Engineer: The target is an Actinomycetes protein containing an antitoxin Xre/MbcA/ParS-like toxin-binding domain: MAKQDNVSFMRLVDDVTETVIPQSDFALAVGASERTVQNWSSGQTKPRGDAVRRVLDLVYLVKELREVYTDEGIHIWLQSRNRNLNGRRPLDLLGAGQIDEVLDEVQRVVGGM

The starting binder is a nanobody: QVQLVESGGGLVQPGGSLRLSCVASGFTFSDAVYMEMGWFRQAPGKEREGLSLIGAFYSGRTSYSDSVKGRFTISRDNAKNTVYLQMNSLKPEDTAVYYCVAFVFSRYSESDYWGQGTQVTVSS

Co-folded model of the target and the binder:
């Protein structure tokens, strides 16, 4: 049942991937396969170890970006080469575990408004 | 500090309806990355049972346990920080204490918050 196990990642992953970013982008950002993300959203498996932190960091970034972008804008931002990230995509940096650089850029974008 | 306050419980005849409300206050919202609110119940001598949840941040996605699906409806009013449970076609087995709950994820921790509970009694 979904009582205290509603802190499970199934509903979080399903909700974010149905509203803000597609499962393919979610997968790349957290360093997992798209099939793995599908299994998380269906409840067949759950994130473990380092994947938990990457999922929570991604969802935090999405929440912050929603202050200044539409959901489509966030999707585009994650996939776009960023001058302040030396021409790299935020999505690729996240997948490589480079959360701090991406967080700094998010804070600049949100605070620069 | 976080506080959830339920209202709307009471005595009702079988087949009747009630609407429960849960007003949320005191959230330190800046650290939360995901949140759901909803309803659990506990009948005398039974374990606490999850009934329905609704998402707070992204979509208003809902879920229902099989025991209440089709009879109960959860909804949310973000402007009032209030979650509702409309309970229709009530049966004696729905008699329980009903609890409002919030499940909150942060980057570093997860927390659950519970209301004090409100009694619902379905009897002739």
């Amino acid at each position: 049942m979904a009582k205290q196990d509603n802190v499970s990642f199934m509903r979080l992953v399903d909700d974010v991937t149905e509203t803000v970013i597609p499962q393919s982008d979610f997968a790349l950002a957290v360093g997992a396969s798209e099939r793995t993300v599908q299994n998380w959203s269906s409840g067949q498996t759950k994130p473990r170890g380092d994947a938990v932190r990457r999922v929570l960091d991604l969802v935090y970034l999405v929440k912050e970006l929603r202050e200044v972008y539409t959901d489509e804008g966030i999707h585009i931002w994650l996939q776009s080469r960023n001058r302040n990230l030396n021409g790299r995509r935020p999505l690729d940096l996240l997948g490589a575990g480079q959360i701090d650089e991406v967080l700094d850029e998010v804070q600049r974008v949100v605070g620069g408004m | 500090q976080v506080q959830l306050v339920e209202s709307g419980g009471g005595l009702v005849q079988p087949g009747g309806s009630l609407r429960l409300s849960c007003v949320a206050s005191g959230f330190t919202f800046s650290d939360a990355v995901y949140m759901e609110m909803g309803w659990f119940r506990q009948a005398p001598g039974k374990e606490r049972e999850g009934l329905s949840l609704i998402g707070a941040f992204y979509s208003g996605r809902t879920s229902y346990s099989d025991s209440v699906k089709g009879r109960f409806t959860i909804s949310r009013d973000n402007a009032k920080n209030t979650v509702y449970l409309q309970m229709n076609s009530l049966k004696p087995e729905d008699t329980a204490v009903y609890y409002c709950v919030a499940f909150v994820f942060s980057r570093y921790s997860e927390s659950d918050y519970w209301g004090q509970g409100t009694q619902v009694t379905v009897s002739s």

Where do they meet?

Analyst: On a helical face of the target. The binder's CDR1 reaches target R11, L12, D15, V59, Y60 and K63. CDR2 lies along target D14, D15, V16 and R66, while CDR3 meets target S8, F9, L12, D57 and Y60. Numbering is sequential along each chain, not an antibody scheme. Every structure and outcome here is a prediction, not an experimental result. Each step makes swaps in the template, the best binder so far.

Engineer: What is the verdict on V33Y+Y34R?

Analyst: Predicted to be detrimental. Binder V33 rests against target V59 and Y60, while binder Y34 touches target L12 and hydrogen-bonds to D15 and the R11 backbone. The variant has no reliable placement, so its contacts cannot tell us which swap is responsible.

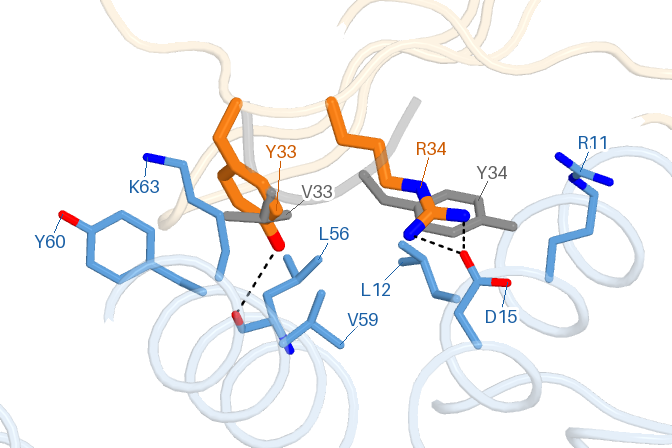
V33Y+Y34R near target R11, D15, V59 and Y60, with old side chains gray, new ones orange and target residues blue. Each close-up shows one of several predicted models, with close polar atoms joined by dashes; the discussion ignores those that don't recur across predictions.

Engineer: If the template acquires A32I+E36D, which way does binding move?

Analyst: Sharply upward in the prediction, making this the template. Binder D36 keeps the salt bridge to target R11, while I32 gives up a backbone hydrogen bond to target K63 and only grazes it. The shorter acid may fit better, but the contacts don't explain the gain, and neither swap can take sole credit.

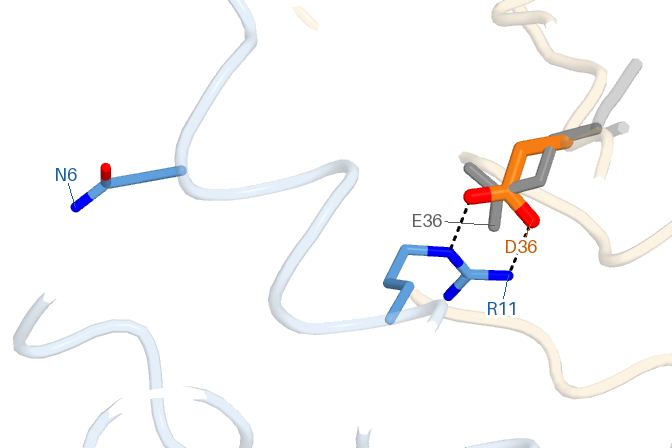
E36D beside target N6 and R11.

Engineer: Does S30I+Y34N give better affinity than the template has?

Analyst: No, far poorer predicted affinity. The template's S30 backbone hydrogen-bonds to target K63, and its Y34 lies against target R11, L12 and D15. Asparagine may be too short to replace that ring, but the variant's pose is uncertain and either swap could contribute.

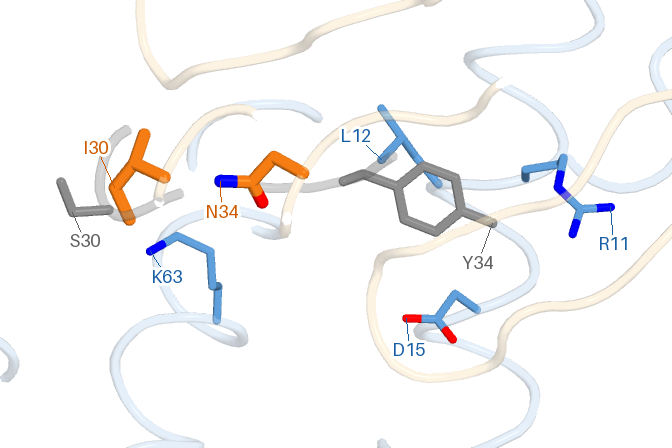
S30I+Y34N with target R11, L12, D15 and K63.

Engineer: Your verdict on Y58L?

Analyst: Neutral, as modelled, so Y58 stays. Leucine keeps contact with target D15, V16 and R66 and adds a backbone hydrogen bond to R66, while letting go of V20 and V62. A smaller hydrophobic side chain apparently covers enough of this patch.

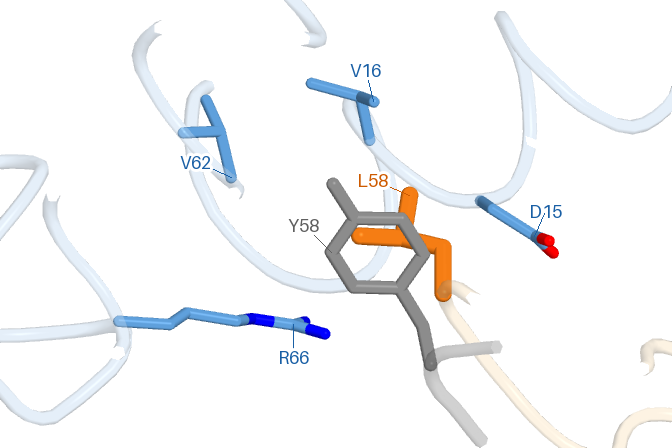
Y58L near target D15, V16, V62 and R66, with the old binder laid onto the new pose.

Engineer: Suppose the template takes S59K+R107E. Where does binding go?

Analyst: Steeply downward, the prediction says. Binder S59 hydrogen-bonds to target D15, and binder R107 forms a salt bridge with target D57 while leaning on Y60. The variant finds no dependable pose. Glutamate would plausibly repel target D57, though the longer lysine could also interfere.

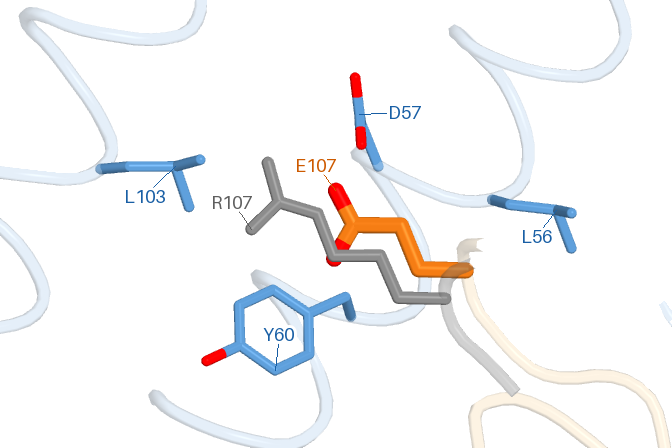
R107E laid onto the earlier design's pose, near target L56, D57 and Y60.

Engineer: Is affinity better with Y34F+R107Y?

Analyst: No, it is computed to be far poorer. Binder F34 keeps the ring's packing but loses the hydrogen bonds to target R11 and D15. Binder Y107 still touches target Y60, but offers D57 a hydrogen bond in place of a salt bridge. Packing alone seems insufficient at one or both positions.

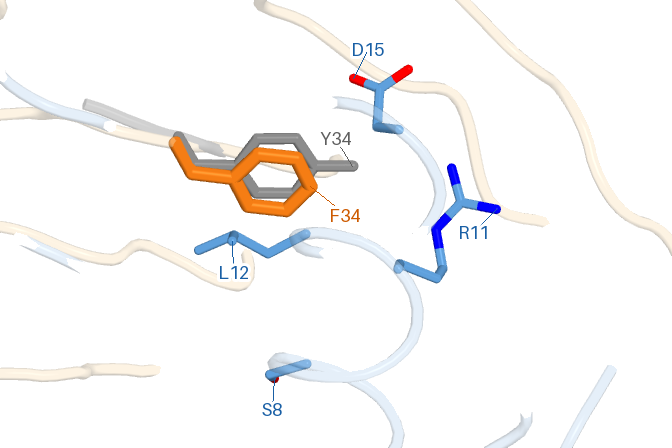
Y34F among target S8, R11, L12 and D15.

Engineer: What's the call on G55D+R61K?

Analyst: Predicted neutral, and the template stands. Binder K61 keeps the backbone hydrogen bond to target R11, while its salt bridge moves from target D14 to E18. Binder D55 puts an acid near target D15, where glycine had no charge. Binder Y34 also loses its hydrogen bonds, so those may be dispensable here, or offset by other changes.

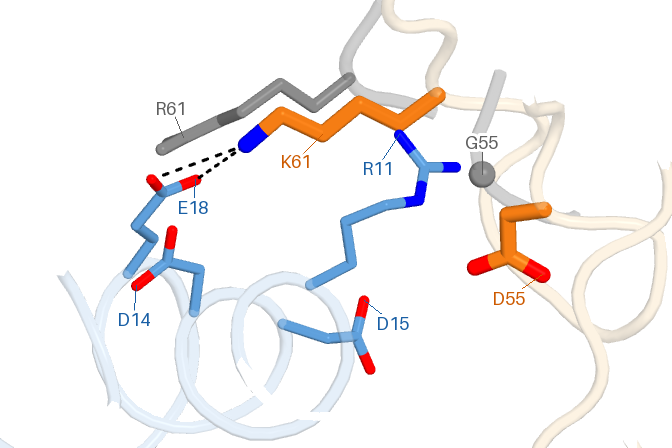
G55D+R61K with target R11, D14, D15 and E18.

Engineer: Which direction would F29D+R61E push binding?

Analyst: A long way down, by prediction. Binder F29 only brushes target K63, whereas binder R61 pairs with target D14. No trustworthy pose emerges. Repulsion between E61 and the target's acidic D14, D15 and E18 is a reasonable inference, though F29D may share the blame.

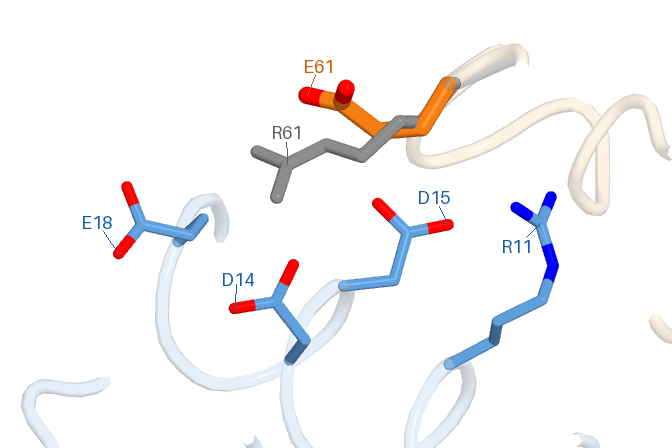
R61E laid onto the earlier design's pose, beside target R11, D14, D15 and E18.

Engineer: Does Y34A+D36E improve on the template's affinity?

Analyst: No, expected affinity is far poorer. Alanine hardly reaches target L12 and gives up tyrosine's packing and hydrogen bonds. Binder E36 still pairs with target R11, but also brings its negative charge near target D15. Both swaps could carry a cost.

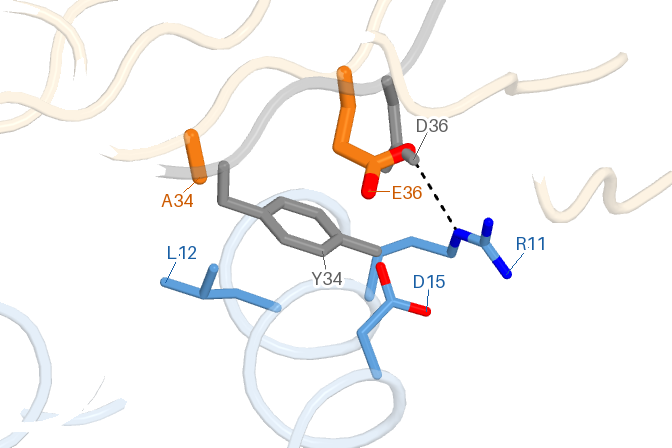
Y34A+D36E near target R11, L12 and D15.

Engineer: And the verdict on F103I?

Analyst: Neutral in the prediction, so F103 remains. The phenylalanine touches target Q4, and isoleucine touches target S8 instead. Binder Y34 loses its contacts with target R11 without an evident net penalty. The ring at binder position 103 appears replaceable.

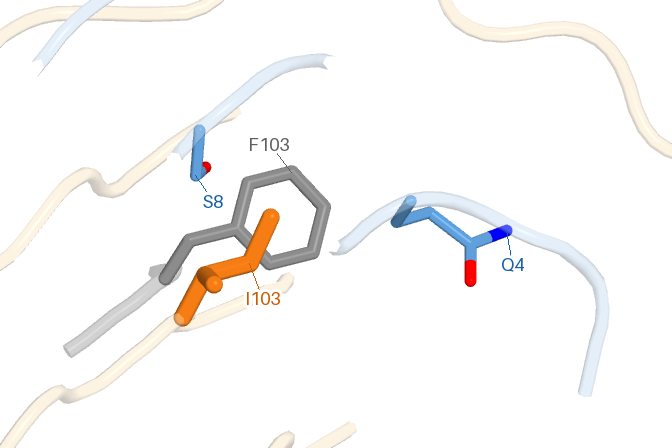
F103I beside target Q4 and S8.

Engineer: If the template picks up Y34F+F103H, how does binding move?

Analyst: Downward, as computed. Binder F34 again keeps its packing without the hydrogen bonds, while H103 trades phenylalanine's contact with target Q4 for glancing ones with Q4, D5 and S8. Both steps containing Y34F fare worse, which suggests the hydroxyl helps, although neither isolates it.

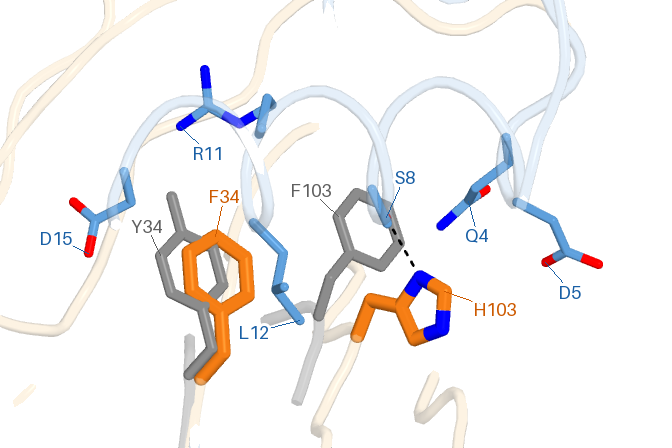
Y34F+F103H with target Q4, S8, R11, L12 and D15.

Engineer: Does S30Y+R107W bind more tightly than the template?

Analyst: No, it is predicted to bind far more weakly. Tryptophan lacks the charge that binder R107 offers target D57, and S30Y adds bulk where the binder backbone meets target K63. Either might matter, but the variant's placement is too uncertain to read new contacts.

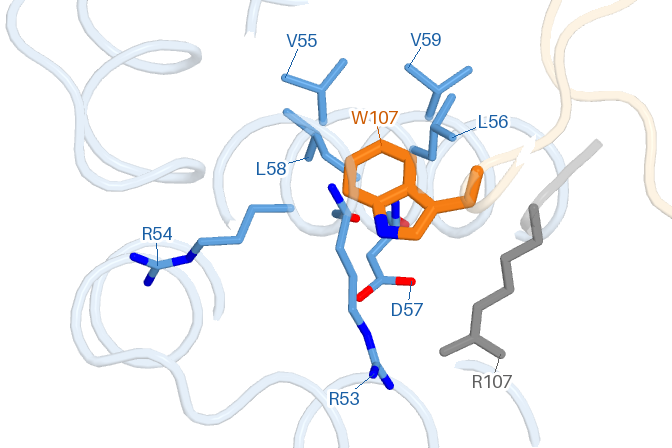
R107W laid onto the earlier design's pose, along target R53 through V59.

Engineer: What is the verdict on Y34R alone?

Analyst: Detrimental, according to the prediction. Arginine still touches target L12 and gains a salt bridge with D15, but loses the hydrogen bond to the R11 backbone and sits near that residue's positive charge. Binder Y58 also comes off target D15 and V16. With both charges nearby, neutral tyrosine probably suits this spot better.

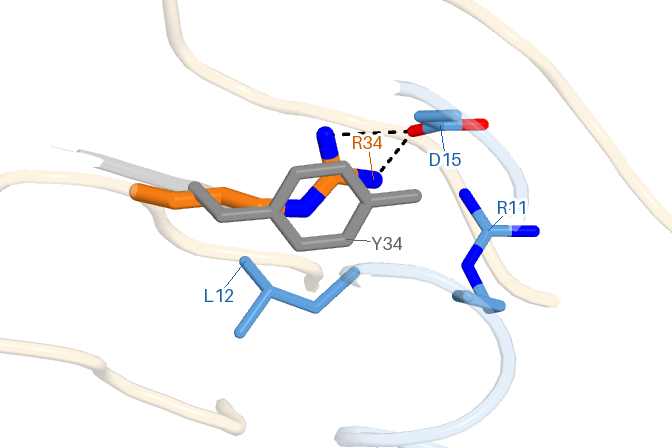
Y34R among target R11, L12 and D15.

Engineer: Were the template to gain R61F, which way would binding go?

Analyst: Far downward, as modelled, with no convincing pose. Binder R61 makes a backbone hydrogen bond to target R11 and a salt bridge with D14, and phenylalanine cannot form that bridge. This single swap shows the position matters, probably because the acidic patch favors a flexible, positive side chain.

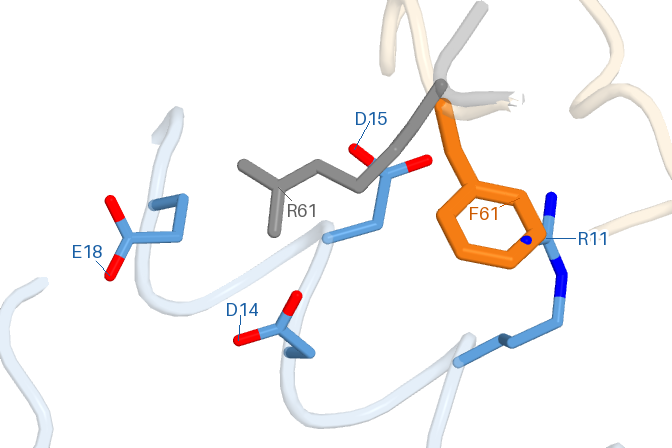
R61F laid onto the earlier design's pose, near target R11, D14, D15 and E18.

Engineer: Does T62Q+R107L offer better affinity?

Analyst: No, computed affinity is far poorer. Binder position 62 only skims target R11 before and after. Binder L107 lies against target D57 and Y60, but the salt bridge is gone. Every step removing R107 fares far worse, which points to its charge, though each includes another swap.

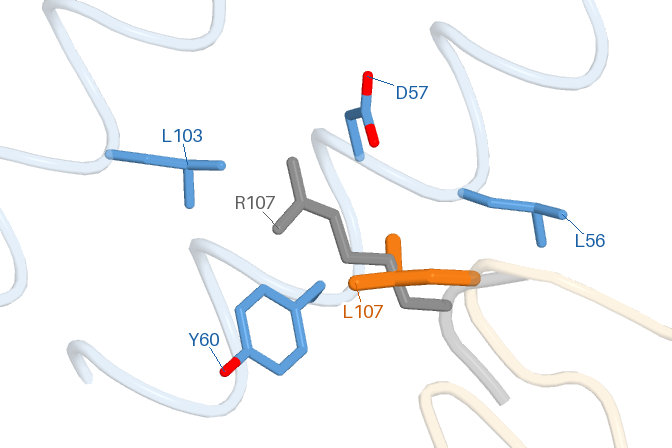
R107L with target L56, D57, Y60 and L103.

Engineer: How do you judge R61K+S106T?

Analyst: Predicted beneficial, and it becomes the template. Binder K61 keeps arginine's links to target R11 and D14, adds a salt bridge with E18 and rests on D15. Binder position 106 scarcely touches target L56 either way. The wider charge pairing may explain the gain, but R61K is neutral alongside G55D, so it cannot claim the credit alone.

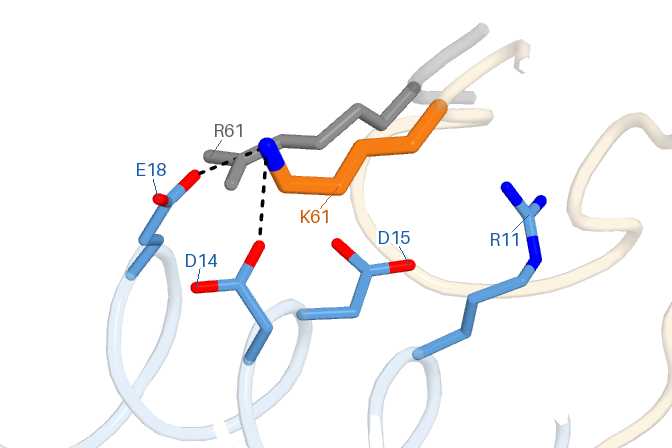
R61K beside target R11, D14, D15 and E18.

Engineer: If that template acquires V33I, where does binding head?

Analyst: Strongly upward in the prediction, so the swap is kept. Valine touches target V59 and Y60, and isoleucine extends that to L56 and K63. Its extra carbon probably fills this largely hydrophobic patch more completely. Binder Y58 also gains hydrogen bonds to target T19 and R66, while binder F29 and S30 lose backbone bonds to target K63.

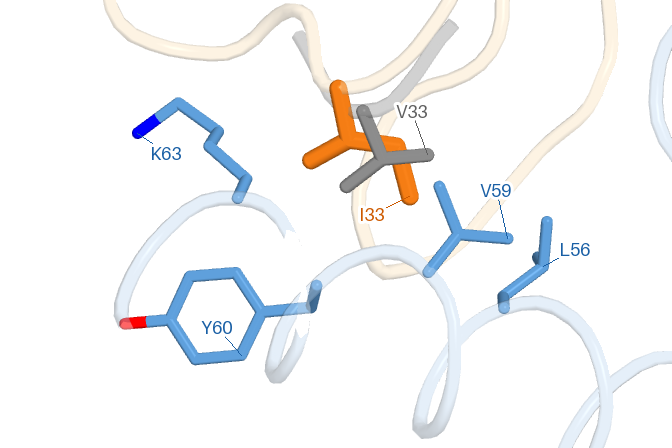
V33I among target L56, V59, Y60 and K63.

Engineer: Which variant ranks highest overall?

Analyst: The one carrying A32I+V33I+E36D+R61K+S106T, which has a confidently modelled interface and is predicted to bind far better than the start: QVQLVESGGGLVQPGGSLRLSCVASGFTFSDIIYMDMGWFRQAPGKEREGLSLIGAFYSGKTSYSDSVKGRFTISRDNAKNTVYLQMNSLKPEDTAVYYCVAFVFTRYSESDYWGQGTQVTVSS

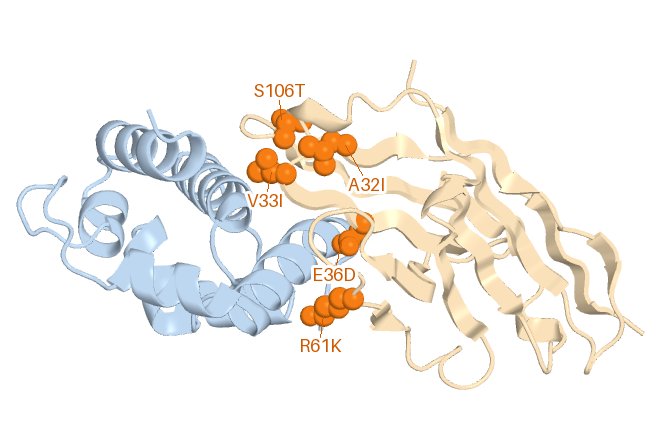
The whole final complex, with the target pale blue, the binder pale orange and side chains that differ from the start as orange spheres.

Engineer: So what does this target want from a binder?

Analyst: The predictions favor close hydrophobic packing bordered by matched charges. Single swaps give the clearest evidence: isoleucine over valine at binder position 33, against target L56, V59 and Y60; tyrosine over arginine at 34, beside target R11, L12 and D15; and a positive side chain over phenylalanine at 61, facing target D14 and E18.

Paired swaps also support binder R107 against target D57, and aspartate at binder position 36 against target R11. Binder S59 bonds to target D15 and binder F105 covers target F9 and L12, though neither is varied alone. Binder positions 58 and 103 look more tolerant, accepting leucine and isoleucine respectively.

The predictions argue against replacing binder Y34, even with phenylalanine, and against removing or reversing the positive charges at binder positions 61 and 107.